# Designing a minibinder against an HTH asnC-type domain-containing protein

The target, an HTH asnC-type domain-containing protein from Pseudomonadota: MAKPLDRLDRRLLRELQTDARLSLAELSRRVGLSSPALAERLRRLEERGVVLGYRTEIDSHAVGYPVTALIRLFVPAERYPRIEALLADLPEVREAFHVTGEAAFVLKVVAPSLAELERTLAVFDPYGRTETAVVLSTRLAPRPLPIEEAGG

The starting binder: GRVTLAELDTLLEEAVSIILQDPSFRTIIFYLDGSLIERSLRVVERAIREKKVRDAHPDSRLDLVYRDASGEERVVRFRAADLLAQARRRQ

Predicted complex (target, then binder):
């Protein structure tokens, strides 16, 4: 049974989204808690799965993956477990979503070239077909969620 | 991340190669700014003339999707079957 987030939880989450590399001391000052109290509260948020983790955002183009594509994968439902197993072994697939509609999955995939992208997608050929939408620009990168302090 | 014009040209050329040369069923879609459609058509049409034809899947296609001056969505579709027939008639 998950307890609601309180005002200090919400403030902590907002400060953390601003800069996840803030020191515990700086976070404590901004939230208005002692360092031990803040550390314990943050641990609980992590254990509850409210804070899912910390990741460095890297420009895939800069590290040898200049191609990004969004893939619609059309497979019959009986093949979903096999698709999920294949996805687990394809690190080039950055995100995968099981969605409503005719496509079973929408994937975000990176690659060194379009030819390499299609080679990665070929593992799905025995199970279904794909439609590849090549990303020409990212118009909005991931950004902080709006989190209000007052529960309303 | 924005793909440059040179990078877009390369992606379009690669897409044509895949459509004409890969026997697997492939659908590749570019959603283009309307200002890029004329350039992109020239690149695709040149690539079609220059690329070697192989055992392409006849249903594979390359779609260029854009909004025209009136704001309507338009699709220019290059099906492998059609491109192969055109290439053979020009040979």

All structures and effects described here were predicted by computer, not measured.

## Round 1: K to R at position 52

This substitution left predicted binding essentially unchanged. Neither side chain made lasting contact with the target from this binder loop, and the starting design remained the baseline.

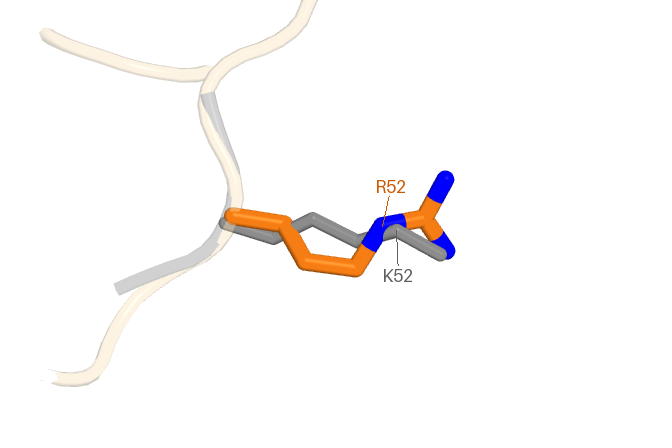
K to R at position 52, with no target residue near enough to draw; close-ups show old side chains gray, new ones orange and target residues blue. Dashes in these pictures mark polar contacts in a single prediction; the text counts only contacts that most of the models share.

## Round 2: E to D at position 7, E to I at 14, F to Y at 30

Computed binding fell sharply, and the substitutions were dropped. In the baseline, the binder's first helix had hydrogen-bonded to target H61 through E7 and touched target L114 through E14, while F30, on its first strand, rested against target V134 and L136. The variant had no reliable placement, so the cause stayed unclear.

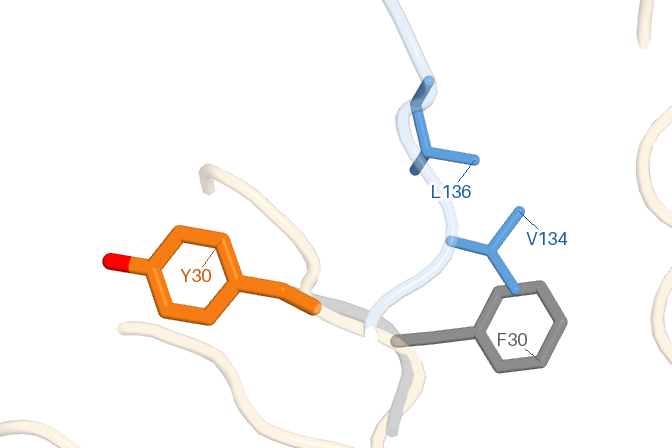
F to Y at position 30, overlaid on the earlier pose, with target V134 and L136.

## Round 3: L to V at position 8, I to Y at 28, I to L at 29

Together these were predicted to destabilize the complex, and the baseline stood. On the binder strand, Y28 turned glancing contacts into packing against target L114, T132 and V134 and a hydrogen bond to E118, while L29 added target A133. But binder Y31 lost A133, and the shorter V8 in the helix only grazed target L136. Those losses may have outweighed the gains.

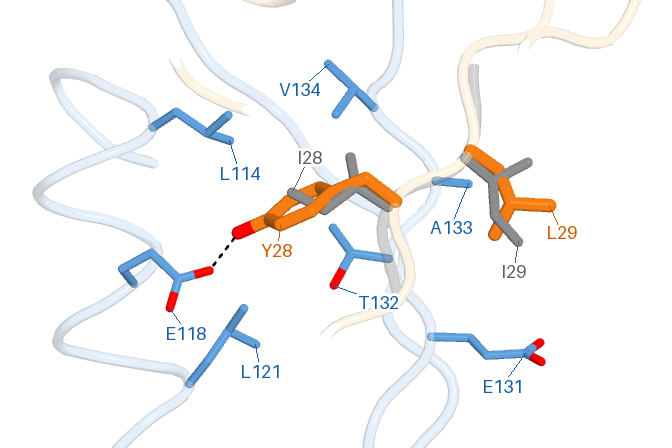
I to Y at position 28 and I to L at 29, with target residues including L114, E118, T132 and V134.

## Round 4: G to H at position 1, R to T at 2, D to E at 33

Predicted binding improved, making this the new baseline. At the binder's N-terminus, H1 kept the backbone hydrogen bond to target T138 and added packing against target H61. T2 still touched target S137 but removed a positive charge near target R139, with which the longer E33, in another binder loop, now formed a salt bridge. Replacing repulsion with attraction plausibly helped, though no substitution was tested alone.

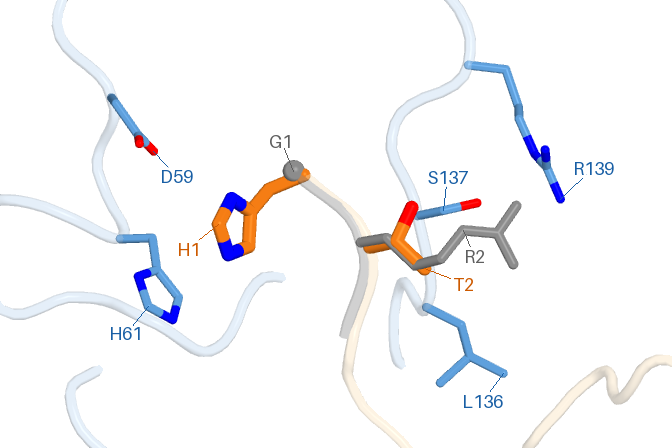
G to H at position 1 and R to T at 2, with target D59, H61, L136, S137 and R139.

## Round 5: I to F at position 18, F to W at 25, Y to W at 31

This trio was expected to hurt badly and was discarded. In the binder helix, F18 kept target E118 but traded L114 for L121. W25 touched target R129 as before, and W31 lost a faint contact with target A133. Binder L11 also slipped off target V67, and binder D22 came near the like-charged target E118. The larger rings may have shifted the fit.

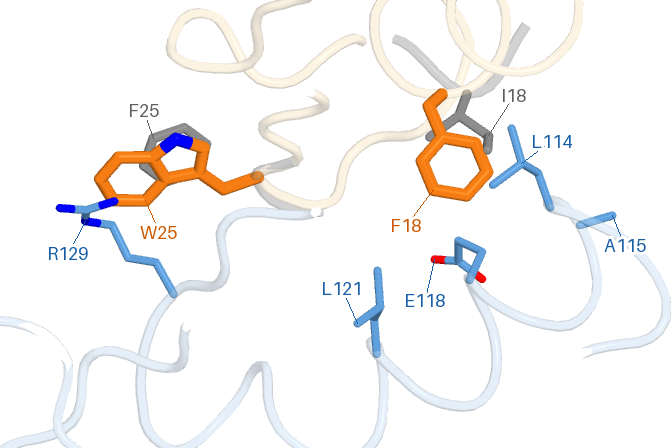
I to F at position 18 and F to W at 25, with target L114, A115, E118, L121 and R129.

## Round 6: E to D at position 7, I to V at 28, L to E at 32

Computed binding went far down, so the baseline held. The binder could no longer be placed with confidence. Its strand residues I28 and L32 had only brushed the target, whereas E7 had hydrogen-bonded to target H61. Aspartate at position 7 had also appeared in round 2, making its shorter reach a suspect, though an unproven one.

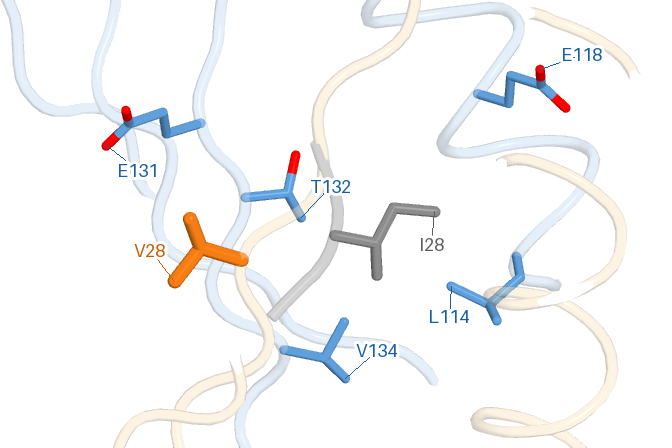
I to V at position 28, with target L114, E118, E131, T132 and V134.

## Round 7: F to L at position 30

Predicted binding was greatly reduced, and phenylalanine stayed. Its ring had spanned target V134 and L136, but leucine reached only V134, and binder L11 lost target V67. This lone substitution suggested that the patch needed the ring's breadth as well as its hydrophobicity.

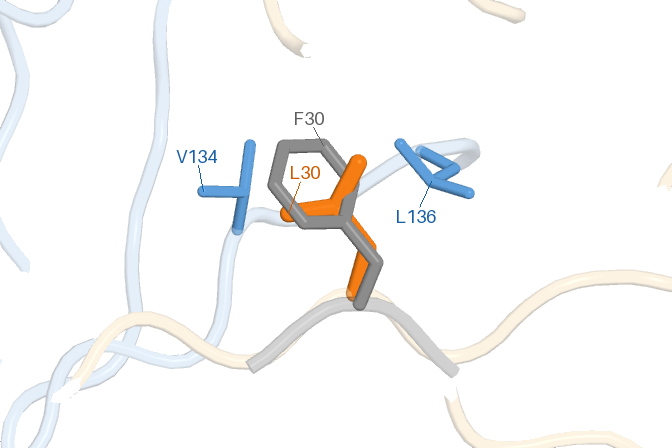
F to L at position 30, with target V134 and L136.

## Round 8: E to A at position 7, R to A at 26, F to L at 30

These were predicted to destabilize the complex severely and were rejected. No dependable binding arrangement emerged. Alanines could supply neither E7's hydrogen bond to target H61 nor the salt bridges from strand residue R26 to target E118 and D125. However, L30 had been very costly alone, so their share was unknown.

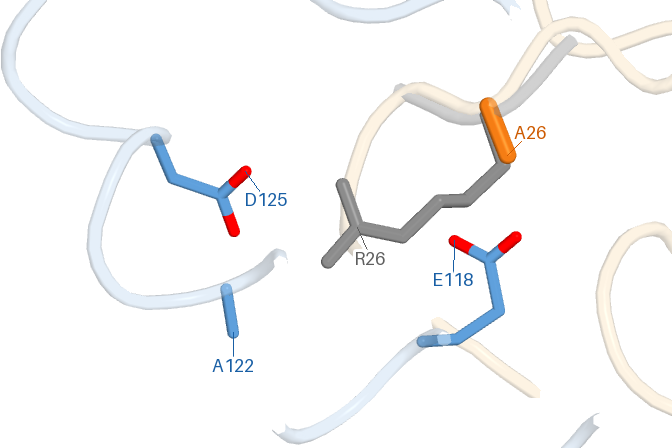
R to A at position 26, overlaid on the earlier pose, with target E118, A122 and D125.

## Round 9: E to Q at position 14, I to W at 29, R to K at 61

Computed binding dropped steeply, leaving the baseline in place. Q14 kept the packing and hydrogen bond with target L114, and W29 kept the backbone pairing with target T132 and V134 while adding A133. K61, on the binder's second strand, lost arginine's salt bridge to target E131, and binder D22 again approached target E118. These changes did not clearly account for so large a drop.

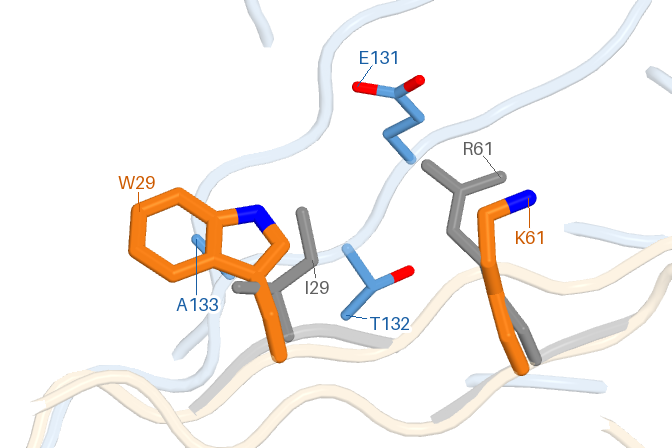
I to W at position 29 and R to K at 61, with target E131, T132 and A133.

## Round 10: T to L at position 2, E to N at 14, E to W at 33

The combination was expected to hurt greatly and was not kept. With the binder's position uncertain, only the old contacts offered clues. Tryptophan could not replace E33's salt bridge to target R139, asparagine may have been too short for E14's hydrogen bond to the target L114 backbone, and leucine added bulk beside target S137.

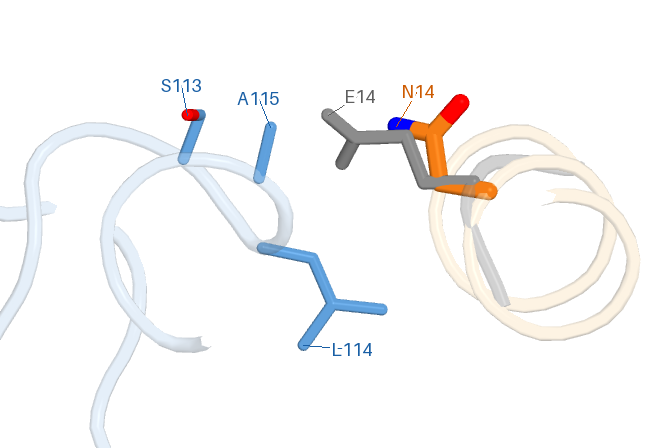
E to N at position 14, with target S113, L114 and A115.

## Round 11: T to Y at position 27

Predicted binding barely moved, and the baseline kept threonine. Both side chains lay against target E131, and the backbone pairing with target T132 persisted, so this strand position apparently had room for a ring. Binder R61 lost its salt bridge to E131 with no evident net cost.

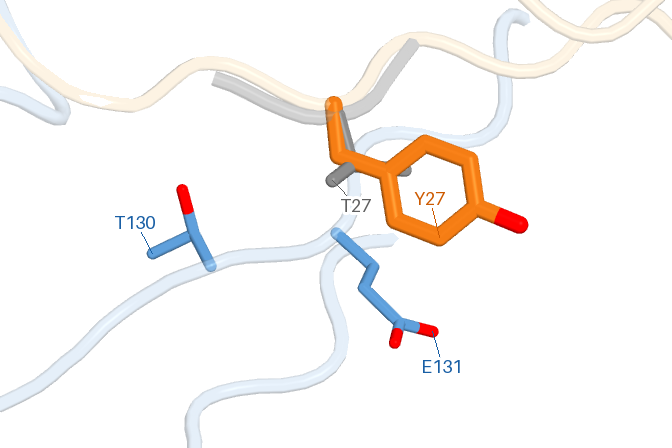
T to Y at position 27, with target T130 and E131.

## Round 12: S to I at position 24

Here computed binding went down, and serine was retained. From its binder loop, S24 had hydrogen-bonded to target D125, whereas isoleucine could only lean against it. The carboxylate probably favored a polar partner.

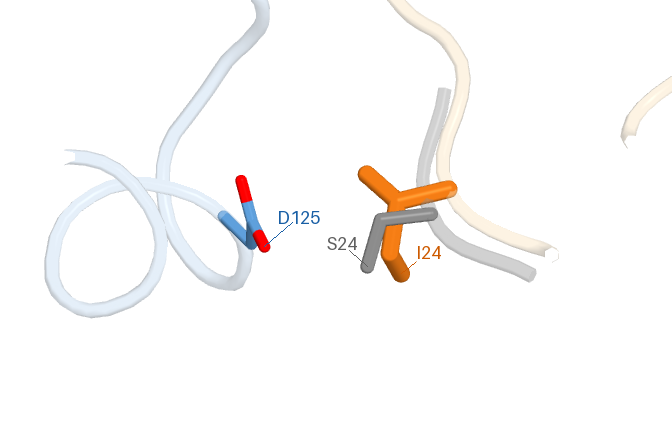
S to I at position 24, with target D125.

## Round 13: D to S at position 22

This substitution was predicted to stabilize the complex and entered the baseline. Aspartate had made no lasting contact from this binder loop, but serine hydrogen-bonded to target E118. Exchanging a negative charge for a hydroxyl likely suited the acidic surface. Binder H1 also gained a hydrogen bond to target H61, while binder R61 let go of target E131.

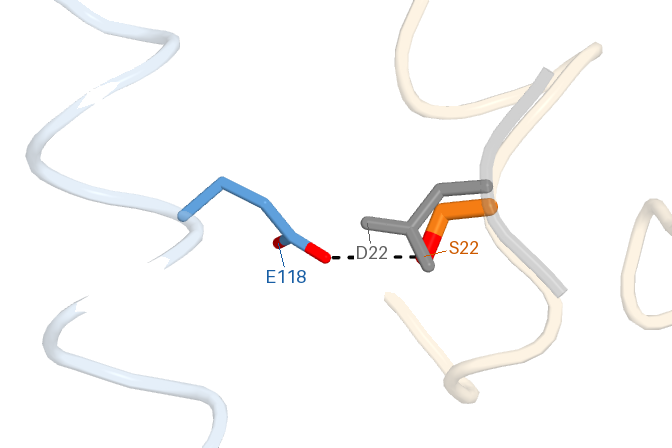
D to S at position 22, with target E118.

## Round 14: S to A at position 22, T to S at 27, I to P at 29

Predicted binding was sharply reduced, and none of these was carried forward. A22 lost the hydrogen bond to target E118, while S27 preserved threonine's contacts. P29 lost the backbone hydrogen bonds to target T132 and V134, and neighboring F30 came off V134. Proline lacks a backbone NH, so broken strand pairing was a likely contributor.

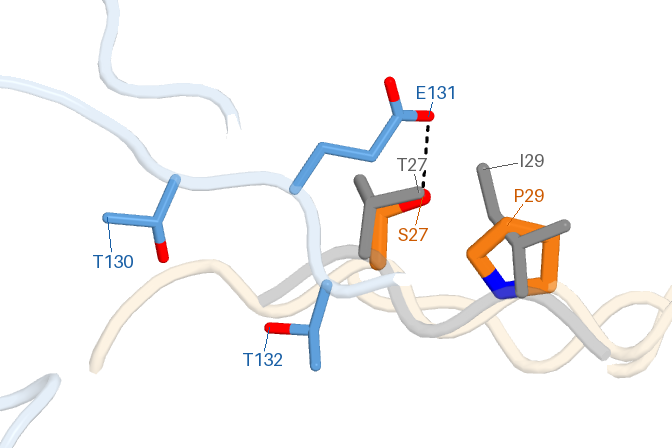
T to S at position 27 and I to P at 29, with target T130, E131 and T132.

## Round 15: H to Q at position 1, V to L at 3, L to W at 11

These were expected to hurt considerably, so the baseline stayed. Q1 abandoned target H61 and T138 for D59, and binder T2 lost target S137, although L3 still held target L136. In the helix, W11 added target P66 and L114 to V67 and V134. That extra bulk may have disturbed the fit, or the loosened N-terminus may have mattered more.

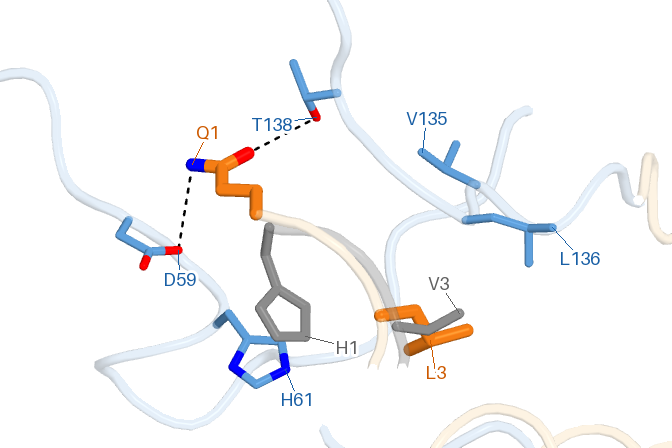
H to Q at position 1 and V to L at 3, with target D59, H61, V135, L136 and T138.

## Round 16: F to P at position 25, T to I at 27, D to E at 82

Computed binding went up, and all three joined the baseline. P25 gave up phenylalanine's contact with target R129, I27 kept the contacts with target E131 and T132, and position 82, in the binder's third helix, had no steady target contact either way. The contacts did not explain the gain. Proline may have stiffened the loop, or isoleucine favored the strand.

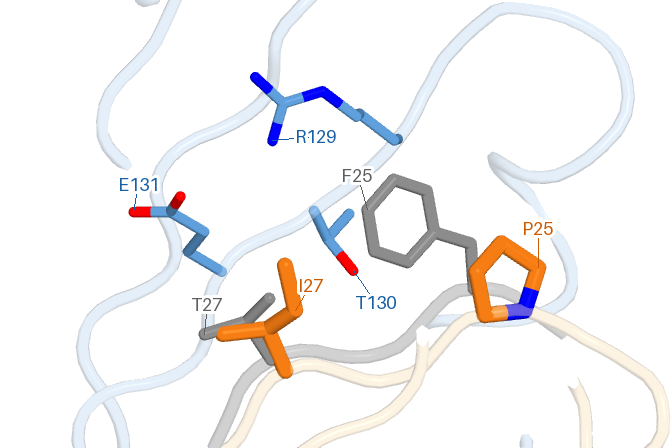
F to P at position 25 and T to I at 27, with target R129, T130 and E131.

## Round 17: R to E at position 26, F to V at 30, Y to N at 31

Predicted binding was drastically reduced, and the substitutions were discarded. The binder found no convincing placement. E26 reversed the charge that had paired with target E118 and D125, V30 removed the ring over target V134 and L136, and N31 replaced the tyrosine against target A133. Any of these strand changes could have contributed.

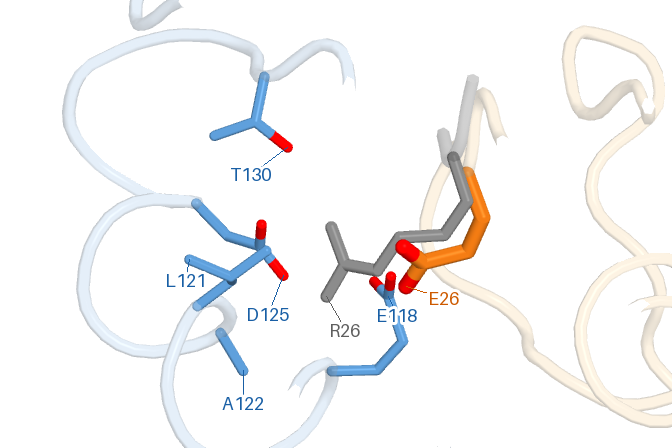
R to E at position 26, with target E118, L121, A122, D125 and T130.

## The resulting design

The best design combined rounds 4, 13 and 16, with a confidently modelled interface and far better predicted binding than the start.

Its sequence: HTVTLAELDTLLEEAVSIILQSPSPRIIIFYLEGSLIERSLRVVERAIREKKVRDAHPDSRLDLVYRDASGEERVVRFRAAELLAQARRRQ

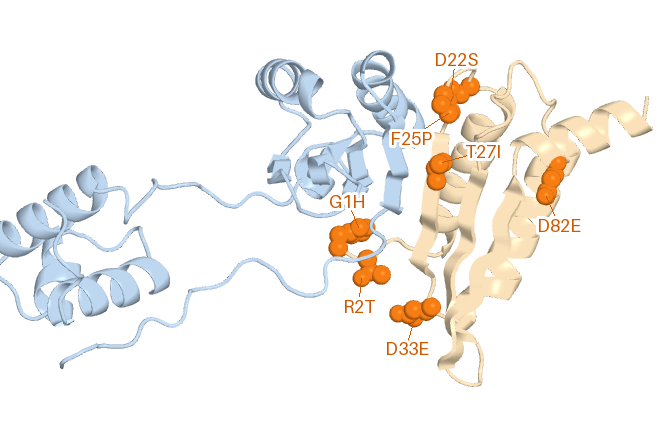
The final complex, with the target pale blue, the binder pale orange and side chains that differ from the start as orange spheres.

## What this target wanted

The predictions favored a binder whose backbone paired with target T132 and V134 through positions 27 and 29, and with target L136 and T138 through positions 3 and 1. Position 27 accepted varied side chains, but proline at 29 accompanied a loss of pairing.

Hydrophobic fit appeared to matter, most clearly with phenylalanine at binder position 30 over target V134 and L136. Binder L11 covered target V67 and V134, while I18 and E14 met target L114. Variants with larger rings at 11 or 18 fared poorly, though always with other substitutions present.

Around acidic target E118 and D125, the predictions favored arginine at binder position 26 and serines at 22 and 24, and disfavored aspartate at 22 or isoleucine at 24. Near target R139, they favored glutamate at 33 with a neutral residue at 2, a combination that arrived together with histidine at 1 against target H61.